Fitting a minibinder to a DUF4286 protein from Duncaniella

A proline, its side chain curled back onto its own backbone, sits in a loop of our target, a DUF4286 family protein from Duncaniella. Alongside that loop, the site includes strands bearing aromatic and aliphatic side chains, and a few charged residues. The binder is a helical miniprotein of 69 residues. Every structure and binding effect described here is computed, not measured.

Target sequence: MTILNTTYYVHETVDAEFRRWVTDVYFPSALNIGGLVKPVFARISMPPQEGMSGYAVQLMAENKETAELWHDNHAADLRAKLSGLMGEKMLFFTTYMEILNP

Starting binder: MSAKKRQALAAIERYRAKVERLAKSGKISAKELARRQFQVQILTNSADEDLGDSQYVSVLAIATLWFAN

Computed backbone of the complex, before any changes:
């Protein structure tokens, strides 16, 4: 299985809105579309600065091709409203990780 | 390369160079140096996220803010 991970760094003034989007919009929409399972939402222990938080937002796909296709087809549309609300107070990047344990 | 991408990458390089000078100066703690190096990595990874010009405005703004601090 492959983890579709997106790492976010968000300013404190938009932190609550970001967390609501992950739980109320992103995860429900991603699960409803299909091809992704087992959401993980974690705060990264080391903040990049006072007043910002890092988050890992993860879902699991059967393989990397499935994760990439899902991301290419759906992630931008789901994030579009969020990006408008966050303005210049959010950074993110996406990484794919193969799960090696049975 | 777009003008926005060029500006964002230049801002990252300016901040990276400042962090390098701070490291050589010995005037900041190891913890503060590590935090600033982490910030440079965040900016670099975000600029490498290729969705067209999707983040370069944000990278430019945040790199500029971190450079000023």
């Amino acid at each position: 299985m492959t983890i579709l991970n997106t790492t976010y760094y968000v300013h404190e003034t938009v932190d609550a809105e970001f967390r609501r989007w992950v739980t109320d919009v992103y995860f429900p929409s991603a699960l409803n579309i299909g091809g992704l399972v087992k959401p993980v939402f974690a705060r990264i222990s080391m903040p990049p600065q006072e007043g910002m938080s890092g988050y890992a937002v993860q879902l699991m796909a059967e393989n990397k091709e499935t994760a990439e296709l899902w991301h290419d087809n759906h992630a931008a549309d789901l994030r579009a409203k969020l990006s408008g609300l966050m303005g210049e107070k959010m950074l993110f990047f996406t990484t794919y990780m193969e799960i090696l344990n049975p | 390369m777009s003008a926005k991408k060029r500006q964002a990458l230049a801002a990252i390089e300016r901040y990276r160079a400042k962090v390098e000078r701070l490291a050589k100066s010995g005037k900041i703690s190891a913890k503060e140096l590590a935090r600033r190096q982490f910030q440079v990595q965040i900016l670099t990874n975000s600029a490498d996220e290729d969705l067209g010009d999707s983040q370069y405005v944000s990278v430019l703004a945040i790199a500029t803010l971190w450079f000023a601090n």

Mutations are always in the binder. Each variant is built on and compared with the reference, the best design so far, which is initially the starting binder.

Gln39, in helix 2, hydrogen-bonds to the backbone of the target's Pro48, while Ala61, in helix 3, rests against target Glu88. Would Gln39→Met with Ala61→Glu be a gain or a loss for binding? Prediction: a large loss. The model finds no reliable placement for the binder. Methionine cannot make that hydrogen bond, and the new glutamate may repel Glu88, so either could be responsible.

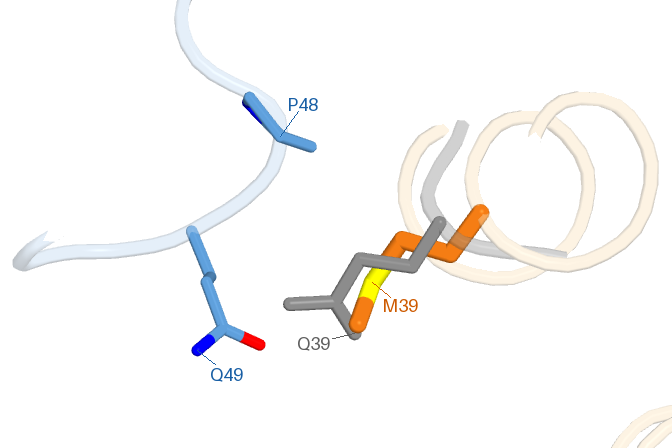
Gln39→Met near target Pro48 and Gln49, with the old side chain gray, the new one orange and the target's residues blue. These views use one predicted model apiece and draw its polar contacts as dashes; a bond that most other predictions lack is treated as absent in the text.

Phe38, in helix 2, lies against the target's Tyr9, Met46 and Pro48, and Ile62, in helix 3, against its Leu91. Which direction does affinity move with Phe38→Glu and Ile62→Val? Prediction: sharply downward. The binding pose becomes uncertain. Putting a charge on a greasy patch is probably costly, and valine also offers less nonpolar surface.

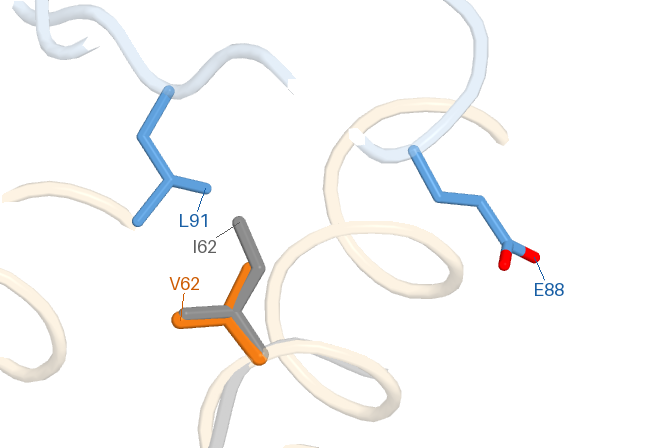
Ile62→Val near target Glu88 and Leu91, with the variant overlaid on the earlier design's pose.

In helix 3, Ser54 has no lasting target contact, while Gln55 touches target Phe92 and hydrogen-bonds to its backbone. Is binding impaired by Ser54→Lys and Gln55→Gly? Prediction: not at all; it's enhanced. Neither new residue holds on to the target, but binder Ser46 now bonds to the Phe92 backbone, and binder Trp66 reaches target Leu91. Removing the glutamine may let the serine take over. This variant becomes the reference.

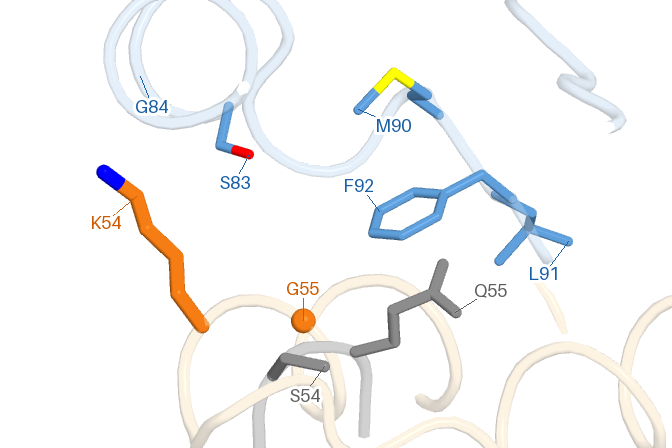
Gln55→Gly and Ser54→Lys, with target Ser83, Gly84, Met90, Leu91 and Phe92.

Asn45, in helix 2, leans on target Phe93, whereas Leu60, in helix 3, has no regular partner on the target. Are Asn45→Gly and Leu60→Ala a gain or a loss? Prediction: a heavy loss. Glycine only grazes Phe93, and binder Ser46 and Val57 slip off target Leu91 and Glu88, respectively. Glycine may both uncover the ring and loosen the helix.

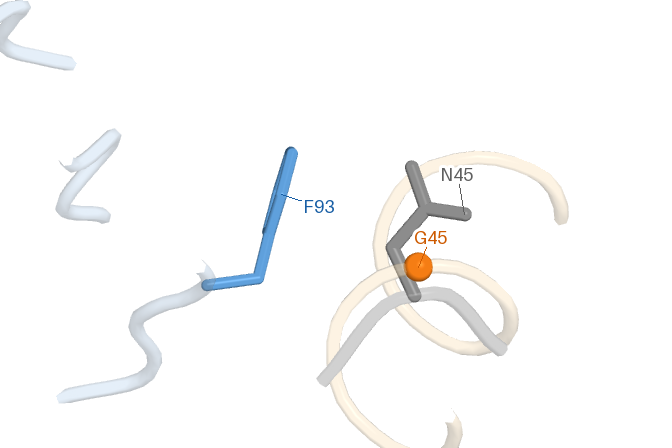
Asn45→Gly beside target Phe93.

Gln7 sits in helix 1, outside the interface. Where does affinity go when Gln7→Glu joins Asn45→Gly, at the residue touching target Phe93? Prediction: far downward. No dependable pose emerges. The glycine is shared with the previous variant, which makes it a suspect, though it is not tested alone.

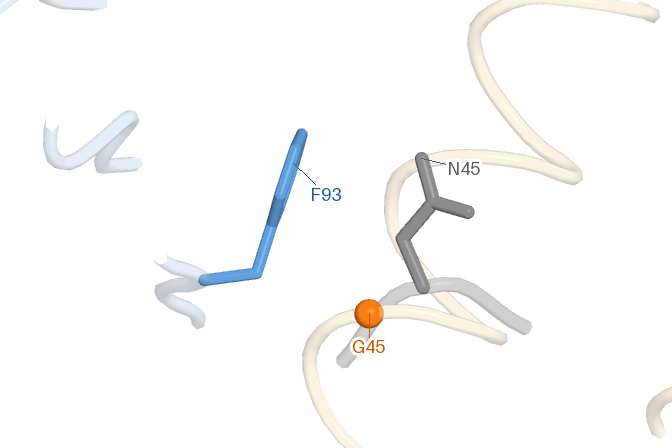
Asn45→Gly and the target's Phe93.

Ile42, in helix 2, nestles among the target's Tyr9, Pro48 and Leu91, while Ala68, in helix 3, makes no consistent contact. Do Ile42→Val and Ala68→Asn impair binding? Prediction: yes, severely. Valine keeps only Tyr9, and binder Phe38 loses target Met46. The shorter side chain seems to underfill the space in this setting, and asparagine may also weaken its helix.

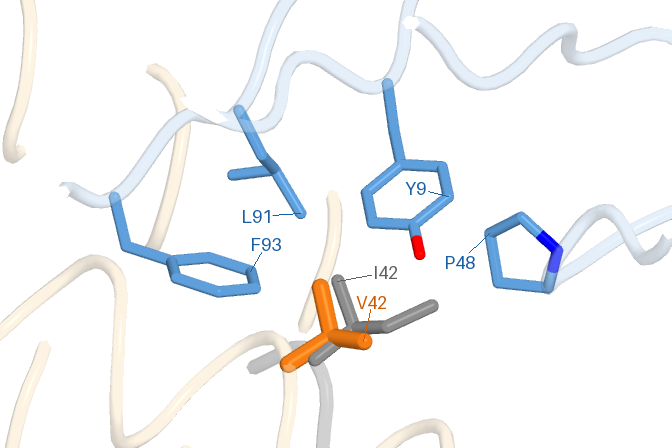
Ile42→Val among target Tyr9, Pro48, Leu91 and Phe93.

Would Ile42→Val, at that same nonpolar cluster, be a gain or a loss alongside Gln7→Glu, away from the interface? Prediction: a large loss. Valine again touches only target Tyr9. Binder Glu49 adds a hydrogen bond to target Thr94, but binder Phe38 comes away from target Tyr9 and Met46, suggesting that the surrounding packing has loosened.

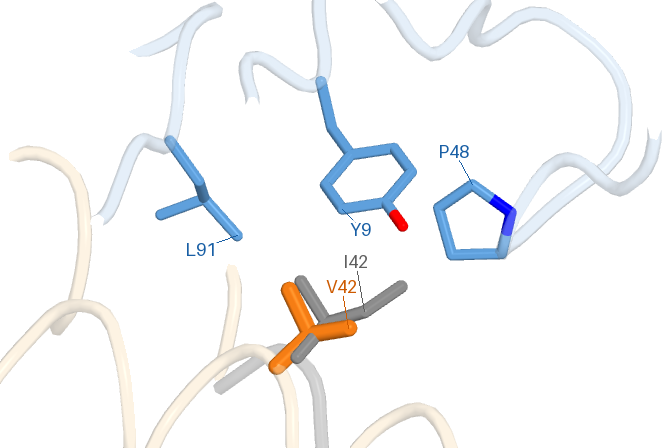
Ile42→Val with target Tyr9, Pro48 and Leu91.

Phe38 covers the target's Tyr9, Met46 and Pro48, and Leu51, in the loop after helix 2, meets its Phe92. Which way does affinity move with Phe38→Trp and Leu51→Phe? Prediction: steeply downward. The binder cannot be placed with any certainty. Both mutations stay hydrophobic but add bulk, so one or both rings may not fit.

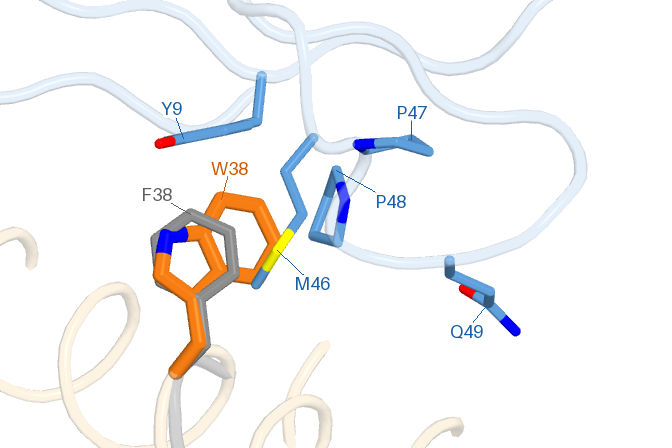
Phe38→Trp near target Tyr9 and Met46 through Gln49, with the variant overlaid on the earlier design's pose.

In helix 3, Tyr56 has no steady hold on the target, and Leu65 just brushes target Gln49. Is binding impaired by Tyr56→Phe and Leu65→Arg? Prediction: no, it's enhanced. Phe56 stays out of the interface, and Arg65 lightly touches target Glu88. Opposite charges may help, but so slight a contact does not settle the explanation. Both mutations pass into the new reference.

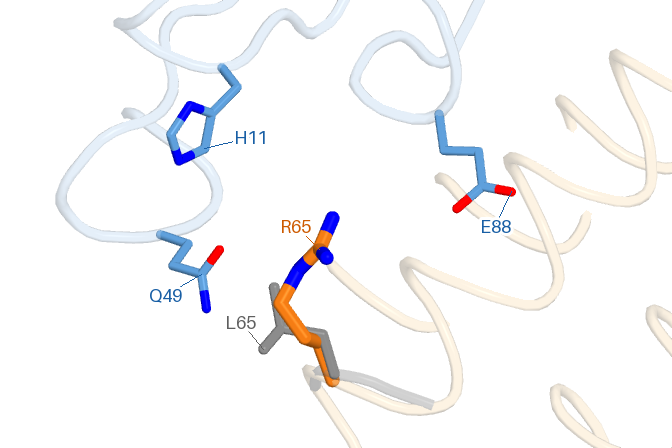
Leu65→Arg with target His11, Gln49 and Glu88.

Ala17, in helix 1, does not engage the target, while Asn45 still rests on target Phe93. Gain or loss for Ala17→Lys with Asn45→Gly? Prediction: a substantial loss. Glycine scarcely reaches Phe93, binder Ser46 leaves target Leu91, and binder Ser58 loses its hydrogen bond to the backbone of target Met90. A third different partner mutation strengthens the suspicion that glycine is the problem.

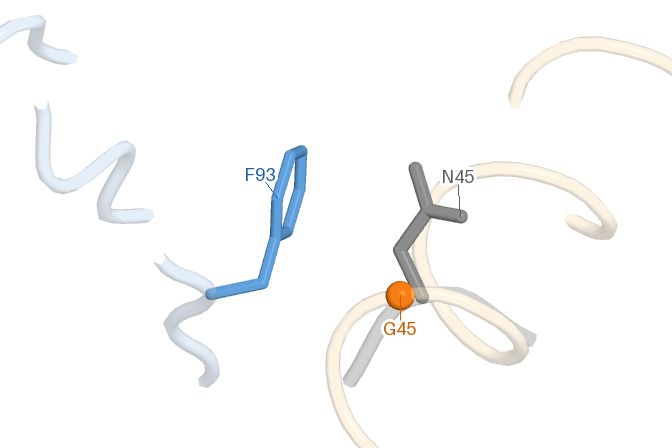
Asn45→Gly next to target Phe93.

On this newer reference, Gln7 remains outside the interface and Asn45 against target Phe93. Which direction does affinity take with Gln7→Glu and Asn45→Gly? Prediction: a long way down. This time the pair yields a pose, with only a faint touch between glycine and Phe93. No other contacts change, consistent with a side chain being needed here.

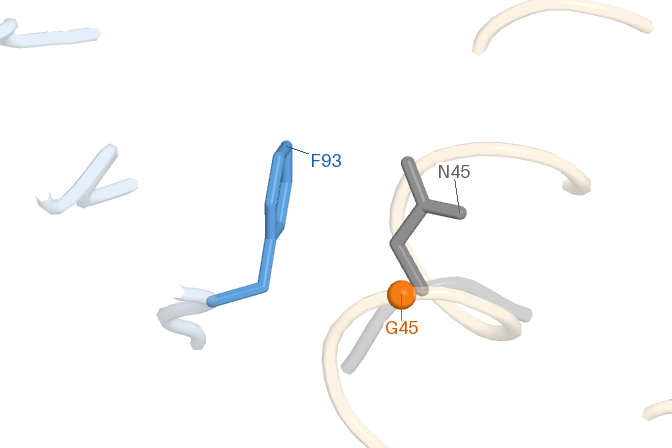
Asn45→Gly facing target Phe93.

Val59 and Ile62, both in helix 3, press on target Leu91. Do Val59→Met and Ile62→Val impair binding? Prediction: yes, badly. Methionine keeps Leu91, but valine touches target Glu88 instead. Binder Ser46, Ala61 and Trp66 lose contacts with target Leu91, Glu88 and Pro48, respectively. Binder Phe67 picks up target Pro48 and Gln49, and Trp66 gains a backbone hydrogen bond to Gln49, but these apparently cannot make up for the disruption.

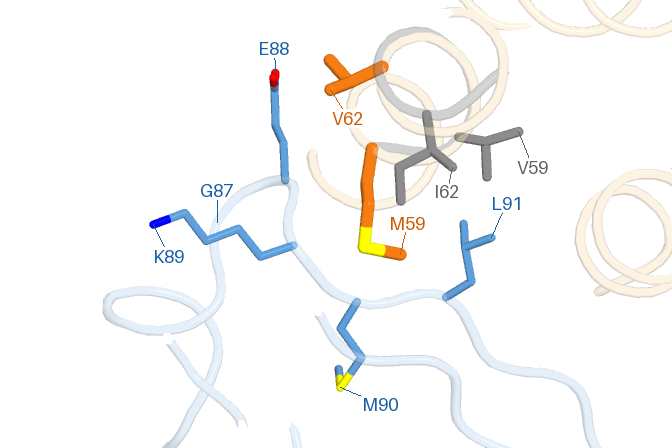
Val59→Met and Ile62→Val along target Gly87 through Leu91.

Phe38 lies over the target's Tyr9, Met46 and Pro48, while Ser46, also in helix 2, touches its Leu91 and bonds to its Phe92 backbone. Would Phe38→Met and Ser46→His be a gain or a loss? Prediction: neither one. Both keep the old contacts, with methionine adding target Pro47 and histidine packing against Phe92. Binder Gln39 and Glu49 gain interactions while Ser58, Val59 and Ala61 lose some, perhaps an even trade. Flexible methionine seems an adequate substitute for the ring, but the reference stays.

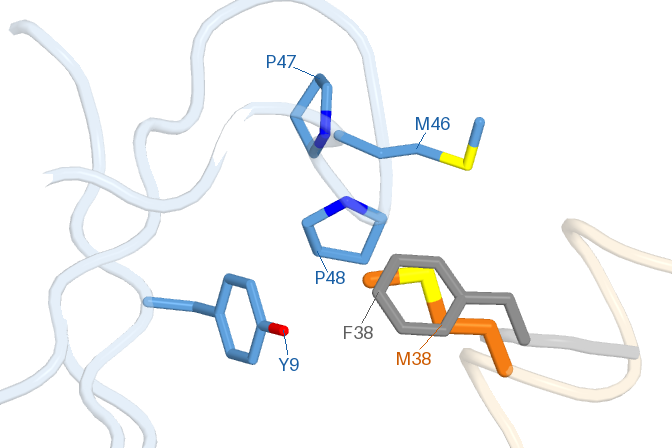
Phe38→Met with target Tyr9, Met46, Pro47 and Pro48.

Ser46 meets target Leu91 and the Phe92 backbone, and Arg65 skims target Glu88. Which way does affinity move with Ser46→Thr and Arg65→Trp? Prediction: downward. Threonine keeps serine's contacts and also packs against Phe92, while tryptophan settles on target His11. Binder Leu43 gains target Leu91 as binder Val59 loses it. Giving up the positive charge near Glu88 is one plausible cost.

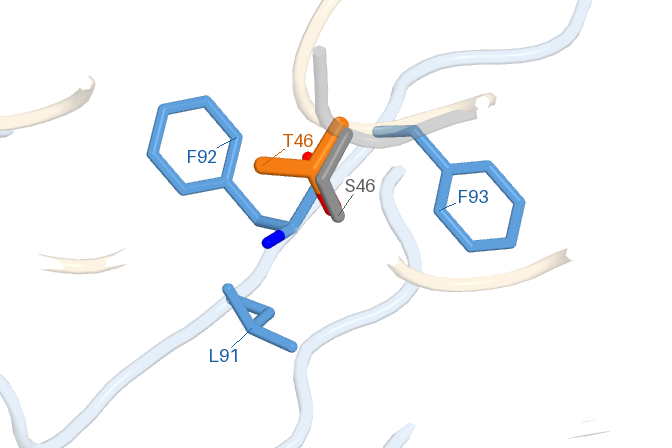
Ser46→Thr beside target Leu91, Phe92 and Phe93.

In the current reference, Ile42 touches target Tyr9 and Pro48, and Leu60 has no stable target contact. Is binding impaired by Ile42→Val with Leu60→Ala? Prediction: not at all; it's enhanced. Valine now sits against the target's Tyr9, Leu91 and Phe93. Binder Gln39 packs onto target Pro48, and binder Glu49 gains a hydrogen bond to target His71 and a salt bridge to target Arg79, although binder Phe38, Ser46 and Ser58 each give something up.

Both mutations previously appeared in variants predicted to be much weaker, with other partners and on an earlier reference. Here the smaller side chains may let the helices settle differently, but neither can be credited alone. This variant becomes the reference.

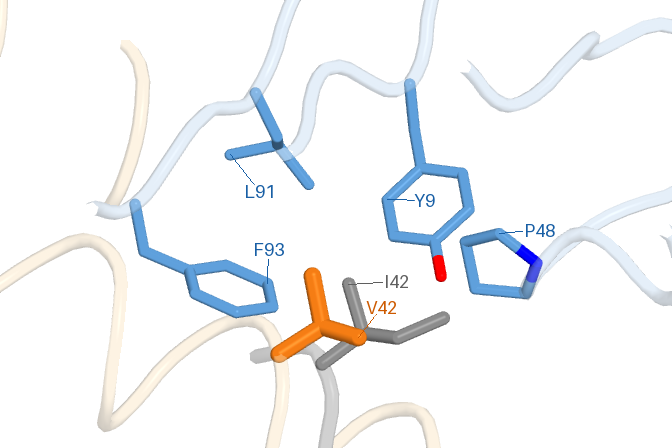
Ile42→Val amid target Tyr9, Pro48, Leu91 and Phe93.

Asn45 contacts target Phe93, and Trp66, in helix 3, spans the target's Pro48, Gln49 and Leu91. Are Asn45→Arg and Trp66→Phe a gain or a loss? Prediction: a major loss. Arginine keeps Phe93 and bonds to the backbone of target Thr94, but binder Val42 loses Phe93. Phenylalanine touches only target Gln49 and Met52, so the smaller ring may be unable to bridge loop and strand.

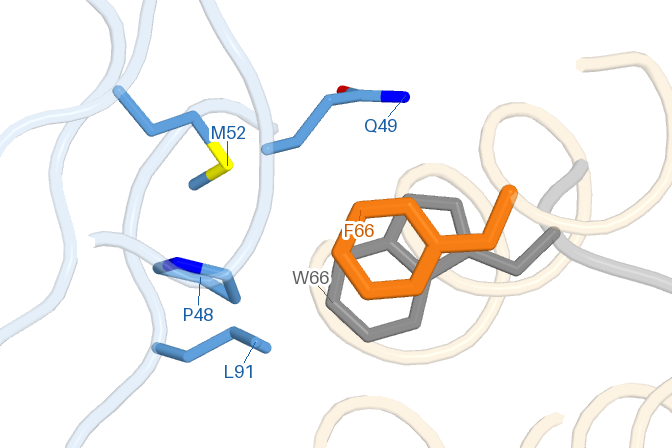
Trp66→Phe with target Pro48, Gln49, Met52 and Leu91.

Gln39 packs against target Pro48 and bonds to its backbone, while Arg65 now forms a salt bridge with target Glu88. Where does affinity go with Gln39→Met and Arg65→Tyr? Prediction: sharply downward. No trustworthy pose is found. Methionine cannot supply the hydrogen bond, nor tyrosine the charge, and either absence could matter.

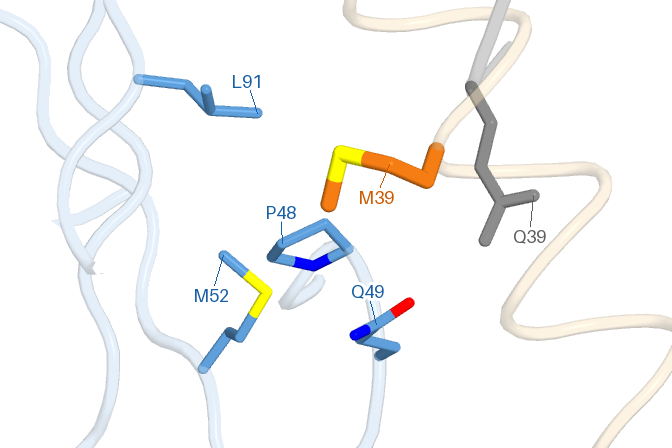
Gln39→Met near target Pro48, Gln49, Met52 and Leu91.

The best design overall carries Ile42→Val, Ser54→Lys, Gln55→Gly, Tyr56→Phe, Leu60→Ala and Leu65→Arg. It is predicted to bind far better than the starting binder, with a confidently modelled interface.

Final binder: MSAKKRQALAAIERYRAKVERLAKSGKISAKELARRQFQVQVLTNSADEDLGDKGFVSVAAIATRWFAN

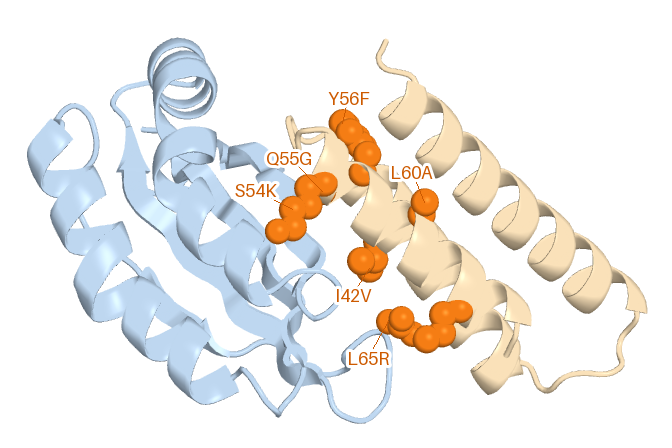
The whole final complex, with the target pale blue, the binder pale orange and the side chains that differ from the start as orange spheres.

What does this target want? The predictions favor well-fitted nonpolar cover for its Tyr9, Pro48, Leu91 and Phe93. On the binder, that means phenylalanine or perhaps methionine at 38, isoleucine or valine at 42 depending on the surroundings, leucine at 43, isoleucine at 62 and tryptophan at 66. Binder Asn45 lies against target Phe93, and binder Leu51 against target Phe92.

They also favor polar anchors around that core. Binder Gln39 and Ser46 bond to the backbones of target Pro48 and Phe92, respectively. Binder Glu49 engages target His71, Arg79 and Thr94, and binder Arg65 pairs with target Glu88.

Because the mutations come in pairs, what to avoid is an inference. The predictions argue most consistently against glycine at binder position 45, and also disfavor methionine at 39, valine at 62 and aromatics in place of Arg65. With less evidence, they warn against an acid at 38 or 61, extra bulk at 38 and 51 together, and a smaller ring at 66.